# Computational notebook: a helical minibinder on a HicB-like antitoxin domain

The surface covered here is a shallow, mixed patch of the target: the edge of a strand, the loops beside it and the face of a neighboring helix. It is rich in acidic side chains, with histidines, an arginine and small nonpolar residues between them. The target is a bacterial HicB-like antitoxin domain-containing protein; antitoxins of this family neutralize partner HicA toxins. The binder is a minibinder of 80 residues. Structures and outcomes alike are computed: each result is a forecast of how binding changes, not a laboratory observation.

Target sequence: MDYPITLTRDDNGTILVSFPDFPEAHTVGDDIDDALGHAPDALATAIDAYIRDRRDIPLPSALVTKHRVTVPALIDAKIGLYEAMRAAKVGKAELGRRLKWHLPQVDRLLAMTHGSKLEQIEAAFSALGKRLVVGVEDVTAAPTRRHGARKARAARAAHRRPRRSSRPSAR

Starting binder sequence: MDKKAIRERMDEVLKEMPSSFIEFQAKHFRKQGGDVDADELDDYVDEKLENSEPDPEEIIKALASFYARVRREKKAAARR

Backbone model:
């Protein structure tokens, strides 16, 4: 999961980062790379604040921007845990009772900047009748200018066909 | 608008703001620039918002701008 961000230069020459999905969240950098380096922690901090205030976590908007911030898998799992707790109407105290944990341990589990162990997150989901599923995907390569040439090459390969081609040369 | 009127308006806006959000944003900026002088911060934010209707977003932007300035000044001093 990743969120769009926008970068602008302020009147001090500083790069200001804004989060369209989190209007209250901002960070800064001395240049673009510095500003991009601060954006993940600013996002995690904003999510922490929303959770403390029992707000819905905004989904990433479809806004097309030059830069985006990827949510780390650990933070994504913690957001999922928070949402599962809300859907089940299970508060921190009740979850702590089910896990036989003290309240500070549950608080840390929902803290976006705390390095919780995966087994603790799995135990929390299990206490809510859920199973955490983890997937791995290829990193998407940058688009190429030769998009049309790629289609033509693929069409010729399909025409030469393995005997089980599911999409013959109709196209 | 004078500094007293601006500050009173800001205090009113801050009372309506989710306190956890201000705390977490300040923590984020402290990681970048370290501790700052509270009076300098207040003066900077008052001046930045002097001619505007402050809301939570504008206050957070002013905080961000202050910490960026402090960070630049510390870097410049360290080079000397």
């Amino acid at each position: 999961m990743d969120y769009p961000i926008t970068l602008t230069r302020d009147d001090n020459g500083t790069i200001l980062v804004s989060f369209p999905d989190f209007p209250e969240a901002h960070t800064v950098g001395d240049d673009i790379d510095d500003a991009l380096g601060h954006a993940p922690d600013a996002l995690a901090t904003a999510i922490d604040a929303y959770i403390r205030d029992r707000r819905d976590i905004p989904l990433p908007s479809a806004l097309v921007t030059k830069h985006r911030v990827t949510v780390p898998a650990l933070i994504d799992a913690k957001i999922g845990l928070y949402e599962a707790m809300r859907a089940a109407k299970v508060g921190k105290a009740e979850l702590g009772r089910r896990l036989k944990w003290h309240l500070p341990q549950v608080d840390r589990l929902l803290a976006m900047t705390h390095g919780s162990k995966l087994e603790q997150i799995e135990a929390a989901f299990s206490a809510l009748g859920k199973r955490l599923v983890v997937g791995v995907e290829d990193v998407t390569a940058a688009p190429t200018r030769r998009h049309g040439a790629r289609k033509a090459r693929a069409a010729r390969a399909a025409h030469r066909r393995p005997r089980r081609s599911s999409r013959p040369s109709a196209r | 608008m004078d500094k007293k009127a601006i500050r009173e308006r800001m205090d009113e806006v801050l009372k309506e703001m989710p306190s956890s959000f201000i705390e977490f944003q300040a923590k984020h900026f402290r990681k970048q620039g370290g501790d700052v002088d509270a009076d300098e911060l207040d003066d900077y934010v008052d001046e930045k918002l002097e001619n505007s209707e402050p809301d939570p977003e504008e206050i957070i932007k002013a905080l961000a701008s202050f910490y960026a300035r402090v960070r630049r000044e510390k870097k410049a001093a360290a080079r000397r």

In the starting model, binder helices 2 and 4 make the interface. On helix 2, Phe21 and Phe24 lie on the target's helical face, around Ala46, Ala49 and Arg52, while His28 and Lys31 reach target Asp41. On helix 4, Ile60 and Lys61 meet target His26, and Arg71, Arg72 and Lys75 extend toward target Thr14, Asp30 and Asp34. Each round below tests its mutations on the baseline, the best design so far.

## Round 1: Ala26Leu

Ala26Leu, in helix 2, scores above the baseline and is carried forward. Neither the old alanine nor the new leucine holds a steady target contact. Elsewhere, binder Pro18 comes to rest against target Asp53, and binder Arg72 against target Asn12. These small shifts don't clearly explain the gain; a larger nonpolar side chain may instead help the binder's own packing.

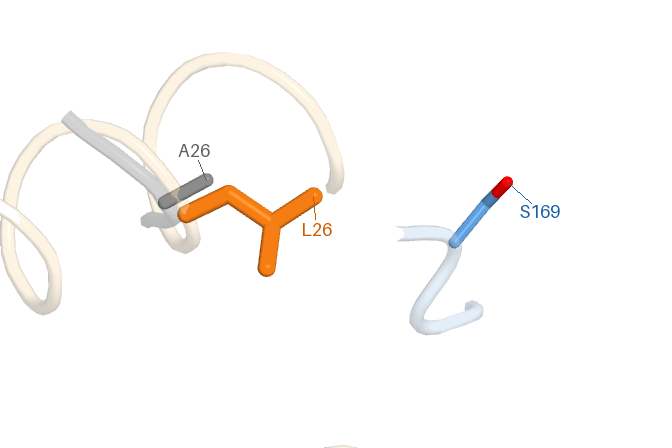
Ala26Leu in close-up, with the old side chain gray, the new one orange and the target's Ser169 blue. These views use one predicted model apiece and draw its polar contacts as dashes; some don't hold up in repeat predictions, and the text doesn't count them.

## Round 2: Gln25Leu, Leu26Glu and Ala38Pro

Together, Gln25Leu and Leu26Glu in helix 2 and Ala38Pro in helix 3 are predicted to be severely damaging, so the baseline stands. Before the change, the Gln25 side chain hydrogen-bonds to the backbone of target His26; the other two residues have no steady target contact. The variant's placement is too uncertain for its new contacts to be read. Proline tends to disrupt helices, which may contribute, but the three effects can't be separated.

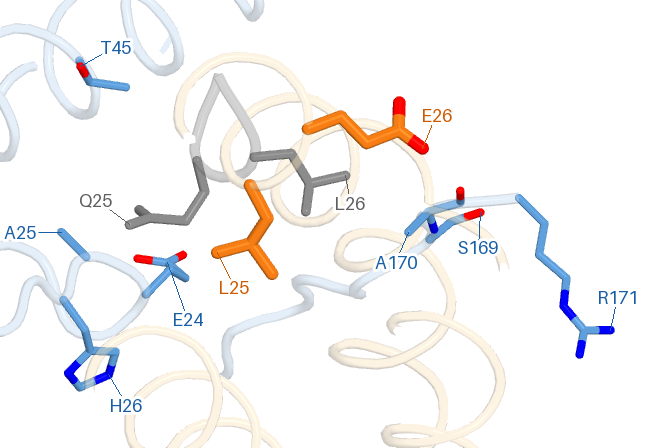
Gln25Leu and Leu26Glu, laid onto the earlier design's pose, near target residues including Glu24, Ala25, His26 and Thr45.

## Round 3: Arg7Trp, Ile22Trp and Phe29Val

The combination of Arg7Trp in helix 1 with Ile22Trp and Phe29Val in helix 2 is strongly disfavored by the calculation and is dropped. In the baseline only Phe29 touches the target, lying against His26. The model doesn't settle on a reliable arrangement for the variant, so its contacts say little. Two added tryptophans are bulky and may be hard to accommodate, though no single mutation can be blamed.

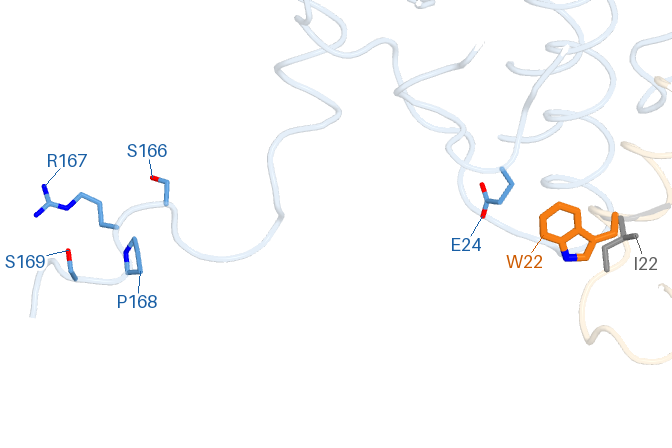
Ile22Trp in close-up, with the target's Glu24, Ser166, Arg167, Pro168 and Ser169.

## Round 4: Gln32Leu

Gln32Leu, in helix 2, is favored by the calculation and joins the baseline. Glutamine hydrogen-bonds to target Thr27 and rests against target His38. Leucine gives up the hydrogen bond but keeps the contact with His38. The likely reason is that a nonpolar side chain suits this contact better than a polar one, enough to outweigh the lost bond.

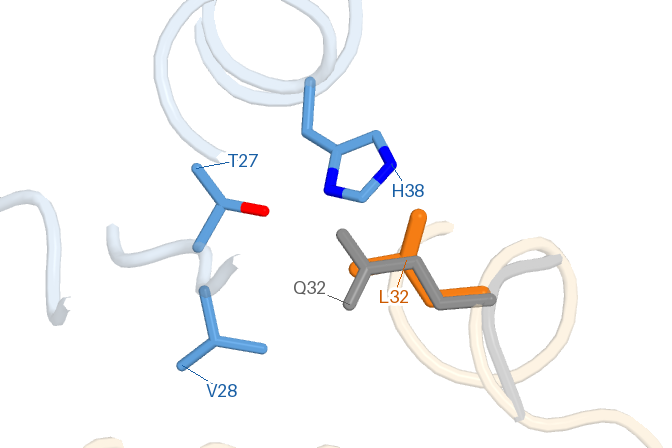
Gln32Leu in close-up, with the target's Thr27, Val28 and His38.

## Round 5: Glu57Tyr

At the start of the helix 4 contact stretch, Glu57Tyr scores below the baseline and is not kept. Glutamate only grazes target Pro23 and His26. Tyrosine makes fuller contact with Pro23 and Glu24, yet binder His28 loses its contact with target His38. More local contact is therefore not enough here; the bulky ring may sit at the expense of the fit elsewhere.

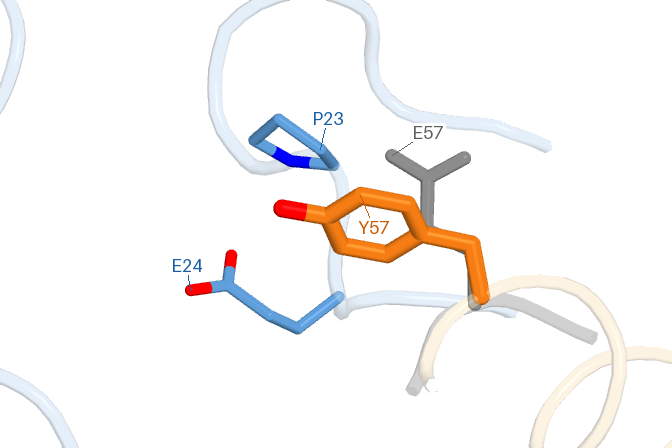
Glu57Tyr in close-up, with the target's Pro23 and Glu24.

## Round 6: Phe24Tyr, Gln25Lys and Ala68Val

Phe24Tyr and Gln25Lys in helix 2, tested with Ala68Val in helix 4, score far below the baseline, which remains unchanged. The baseline Phe24 lies among target Thr45, Asp48, Ala49 and Arg52; Gln25 hydrogen-bonds to the backbone of target His26; Ala68 sits against target Thr14 and Val28. All three positions are therefore at the interface. The variant's pose is unreliable, so the contacts don't show which replacement does the harm.

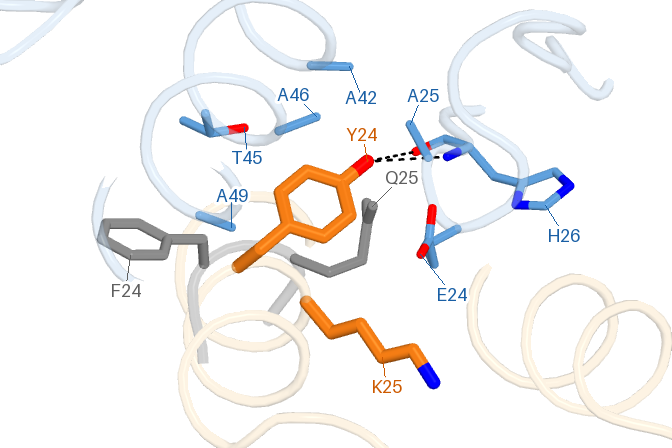
Phe24Tyr and Gln25Lys in close-up, with target residues including Glu24, His26, Thr45 and Ala49.

## Round 7: Phe21Ile, Phe24Ala, Ile60Val and Ala68Gly

This set trims four interface residues: Phe21Ile and Phe24Ala in helix 2, and Ile60Val and Ala68Gly in helix 4. It is predicted to be advantageous and becomes the baseline. Ile21 keeps contact with target Glu24, Ala46 and Ala49 but leaves Ala25 and Tyr50. Ala24 retains only Thr45, Val60 still meets His26, and Gly68 just grazes Thr14 and Val28. Binder Gln25 now reaches target Ala25, and the backbone of binder Ser65 hydrogen-bonds to target Asn12, while His28 loses His38. Smaller side chains may allow a closer fit, but the credit belongs to the set.

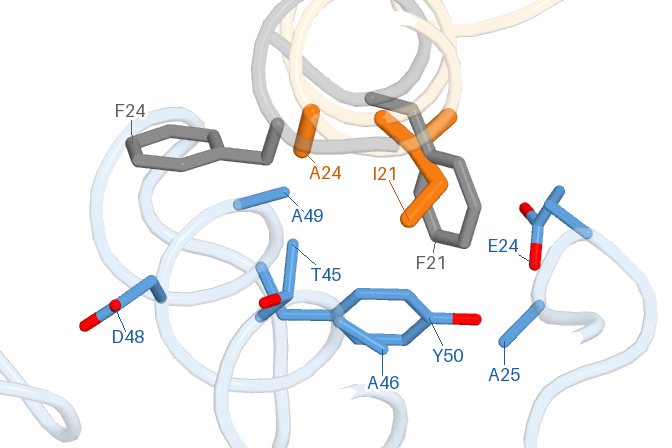
Phe21Ile and Phe24Ala in close-up, with target residues including Glu24, Thr45, Ala46, Ala49 and Tyr50.

## Round 8: Ser20Gly, Ser65Ala and Arg72Thr

Ser20Gly in helix 2, with Ser65Ala and Arg72Thr in helix 4, is disfavored by the calculation; the baseline stays. Ser20 loses its hydrogen bond to target Asp53 and its contact with Arg52. Ala65 keeps the backbone bond to target Asn12 but not the side-chain bond to Asp10. Arg72 had bonded to Thr14 and the backbone of Asn12; Thr72 bonds only to Asp30. Fewer polar contacts with the target plausibly account for the drop, without singling out one mutation.

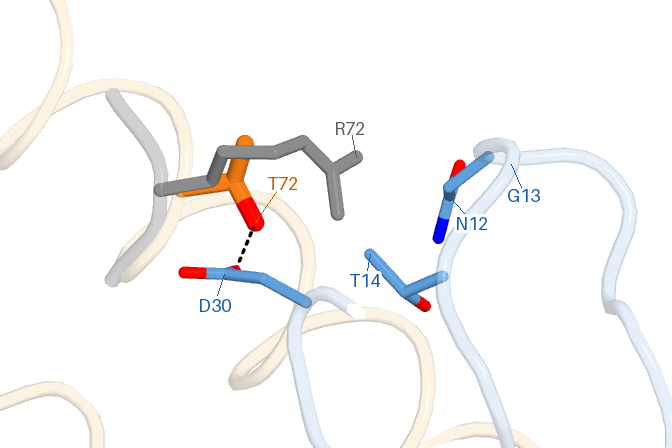
Arg72Thr in close-up, with the target's Asn12, Gly13, Thr14 and Asp30.

## Round 9: Glu57Lys, Lys61Ala and Gly68His

All three mutations, Glu57Lys, Lys61Ala and Gly68His, fall in helix 4, and together they are predicted to be highly damaging. They are discarded. Lys57 touches target Pro23, and Ala61 loses the contacts Lys61 had with Leu16 and His26. His68 gains hydrogen bonds to Thr14, Asp30 and the backbone of Gly29. Yet binder Tyr44 loses its bond to target Asn12, Lys48 its salt bridge with Asp11, and Ser65 its bond to Asp10. The larger histidine may shift the binder away from these partners, though the other changes could share the blame.

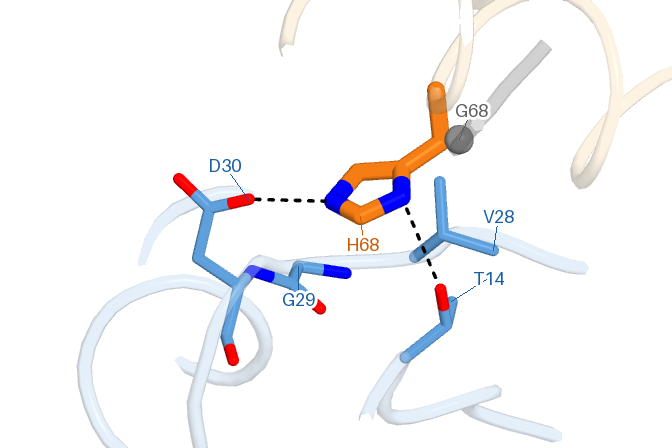
Gly68His in close-up, with the target's Thr14, Val28, Gly29 and Asp30.

## Round 10: Lys3Arg, Phe29Leu and Asp46Leu

Lys3Arg in helix 1, Phe29Leu in helix 2 and Asp46Leu in helix 3 together score above the baseline and are adopted. Positions 3 and 46 have no steady target contact before or after. Phe29 rests against target His26, whereas Leu29 only skims His26 and Thr27. Elsewhere, binder Val60 reaches target Glu24, Ala64 reaches His26, and the backbone of Ser20 bonds to Asp53; Arg72 loses its packing against Asp30. The contacts don't reveal which mutation drives the gain.

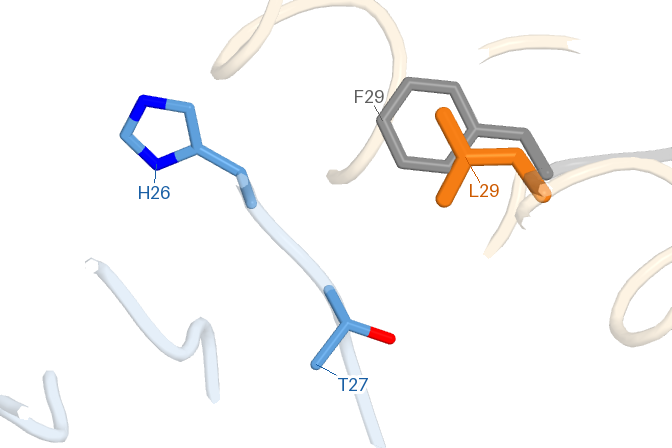
Phe29Leu in close-up, with the target's His26 and Thr27.

## Round 11: Gln25Asn

Gln25Asn, in helix 2, scores below the baseline and is rejected. The Gln25 side chain lies against target Glu24 and Ala25 and hydrogen-bonds to the backbone of His26. Asparagine bonds to the backbone of Glu24 instead and loses the packing. Binder Pro18 also leaves target Arg55, and Ser20 loses its backbone bond to Asp53. Asparagine has the same polar group on a shorter side chain, so reach is the probable problem.

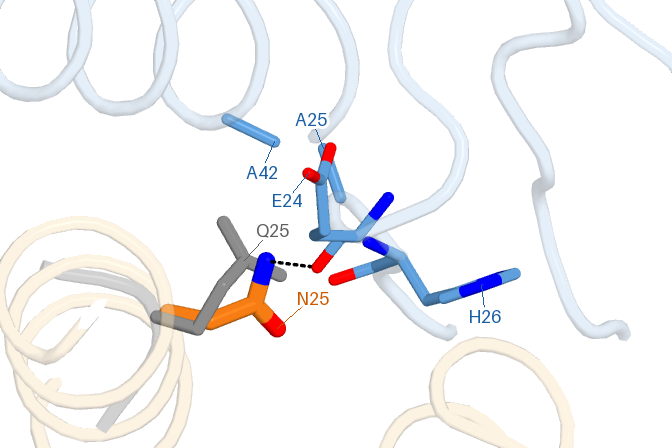
Gln25Asn in close-up, with the target's Glu24, Ala25, His26 and Ala42.

## Round 12: Met17Phe

In the loop before helix 2, Met17Phe is disfavored by the calculation, and methionine stays. Both side chains rest against target Glu24, so the direct contact is preserved. The recorded loss is next door, where binder Pro18 no longer meets target Arg55. The rigid aromatic ring may fit this loop less well than flexible methionine.

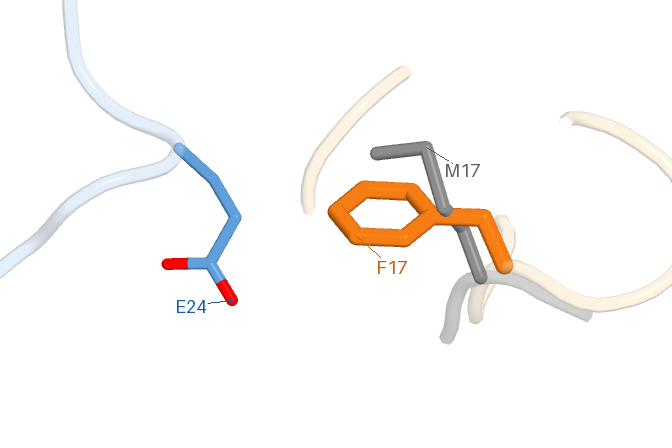
Met17Phe in close-up, with the target's Glu24.

## Round 13: Ser65Lys

Ser65Lys, in helix 4, is predicted to be damaging and is left out. Serine's side chain hydrogen-bonds to target Asp10, and its backbone bonds to target Asn12. Lysine lies against Asp10 and Leu16 but makes neither hydrogen bond, nor a salt bridge with Asp10. Binder Tyr44 also loses its bond to Asn12. The longer side chain probably disturbs a compact polar contact.

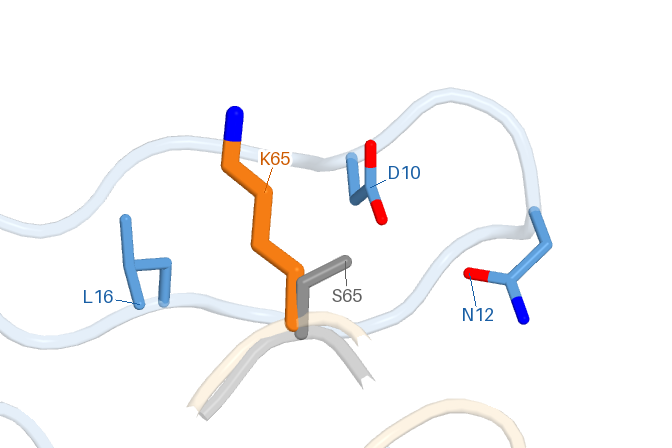
Ser65Lys in close-up, with the target's Asp10, Asn12 and Leu16.

## Round 14: Ala24Arg, Leu32Phe, Lys61Glu and Ser65Lys

Ala24Arg and Leu32Phe in helix 2, with Lys61Glu and Ser65Lys in helix 4, score far below the baseline, which is retained. Arg24 forms a salt bridge with target Asp48 but also crowds target Arg52, which carries the same charge. Phe32 touches Val28 as well as His38; Glu61 keeps Lys61's contacts with Leu16 and His26; Lys65 again loses serine's hydrogen bonds. Repulsion between the arginines may offset the new salt bridge, but the set as a whole carries the penalty.

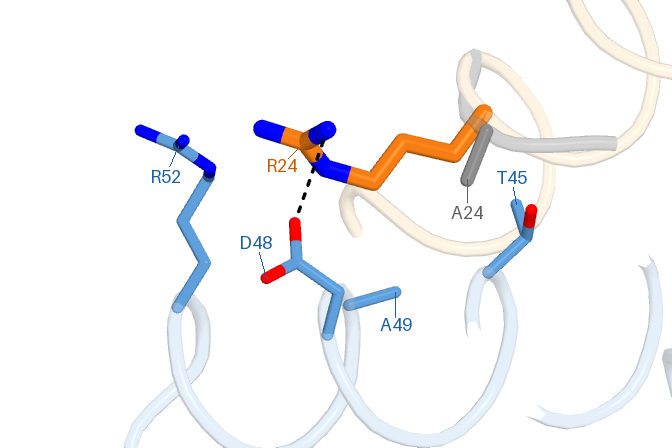
Ala24Arg in close-up, with the target's Thr45, Asp48, Ala49 and Arg52.

## Round 15: Lys61Leu

Tested alone in helix 4, Lys61Leu scores below the baseline, so lysine remains. Both side chains lie against target Leu16 and His26. Binder Arg72 even gains a bond to target Thr14, but Pro18 loses Arg55, Ser20 its backbone bond to Asp53, and Ala24 its contact with Thr45. With the local contacts unchanged, the loss of lysine's positive charge beside an acidic surface is a possible reason.

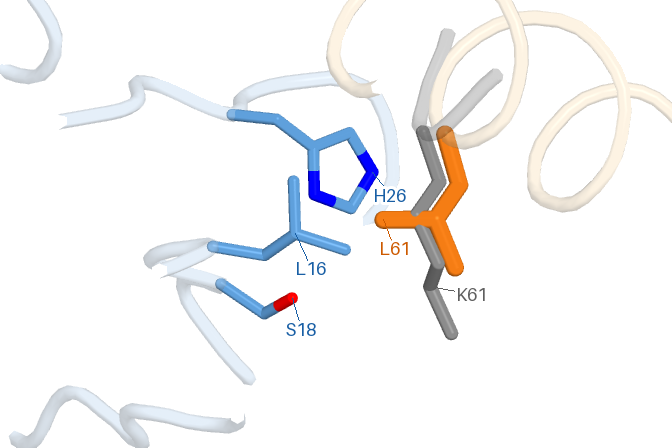
Lys61Leu in close-up, with the target's Leu16, Ser18 and His26.

## Round 16: Met10Arg, Lys31Arg and Ser65Lys

Met10Arg in helix 1, Lys31Arg in helix 2 and Ser65Lys in helix 4 are together strongly disfavored by the calculation and go no further. Position 10 has no steady target contact in either form, and Arg31 preserves the salt bridge with target Asp41. Lys65 touches Leu16 but loses serine's bonds to Asp10 and Asn12. That loss fits the lower score, although the contacts don't explain why the drop is so large.

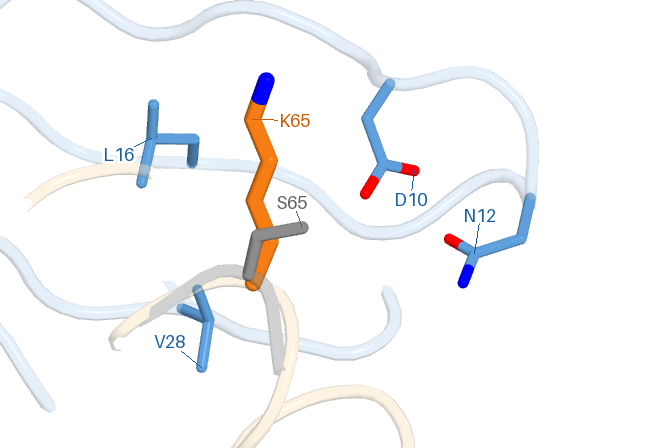
Ser65Lys in close-up, with the target's Asp10, Asn12, Leu16 and Val28.

## Round 17: Asp2Ser, Gln25Asn and Lys31Arg

Asp2Ser near the start of the chain, with Gln25Asn and Lys31Arg in helix 2, scores below the baseline and is set aside. Position 2 makes no steady target contact. Asn25 keeps the bond to the backbone of target His26 but loses the packing against Glu24 and Ala25. Arg31 holds its salt bridge with Asp41 and adds a bond to Thr45. The shorter side chain at 25 is again a plausible weakness, though it isn't isolated here.

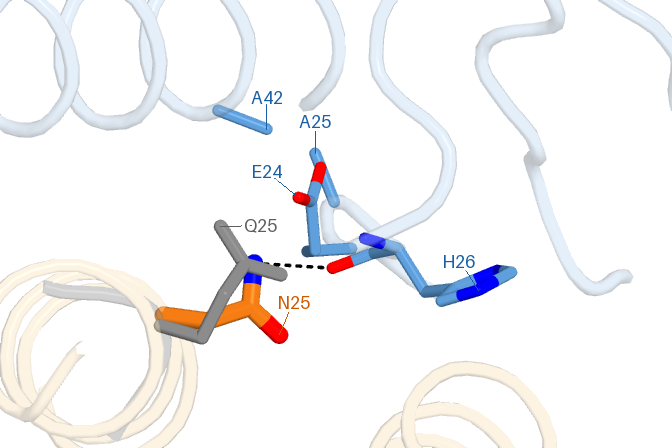
Gln25Asn in close-up, with the target's Glu24, Ala25, His26 and Ala42.

## The final design and what this target wants

The best design overall is the baseline adopted in round 10, predicted to be far better than the start.

Final binder sequence: MDRKAIRERMDEVLKEMPSSIIEAQLKHLRKLGGDVDADELDDYVLEKLENSEPDPEEIVKALASFYGRVRREKKAAARR

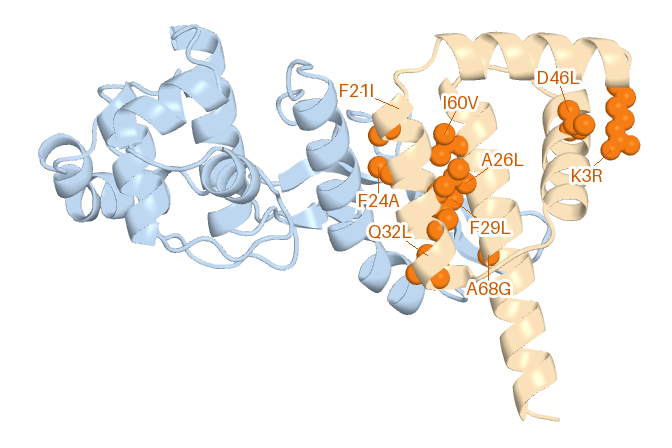
The whole final complex, with the target pale blue, the binder pale orange and the side chains that differ from the start shown as orange spheres.

The predictions favor a binder that lays two helices across this patch and matches its chemistry closely. On helix 2, position 25 wants glutamine: asparagine is worse alone, and leucine and lysine appear only in losing sets. Position 32 favors leucine over glutamine against target His38. Isoleucine at 21 and alanine at 24 belong to a favored set, so their separate value is unproven; tyrosine and arginine at 24 occur only in unfavorable ones. His28 and Lys31 both engage target Asp41, and arginine at 31 keeps that salt bridge without appearing in a winning set.

On helix 4, serine at 65 suits target Asp10 and Asn12, and lysine there is worse even alone. Lysine at 61 is preferred to leucine; alanine and glutamate there were tested only in losing combinations. Glutamate at 57 is preferred to tyrosine. Glycine at 68 comes from a favored set, while valine and histidine come from poor ones. Arg71, Arg72 and Lys75 supply positive charge to the acidic edge around target Asp30 and Asp34; of these, only Arg72 was changed, in a losing set.

What to avoid is added bulk or swapped polarity that wins a local contact while neighboring ones slip away. Away from the interface, leucine at 26 is favored by itself, a reminder that residues without target contacts can still matter to the prediction.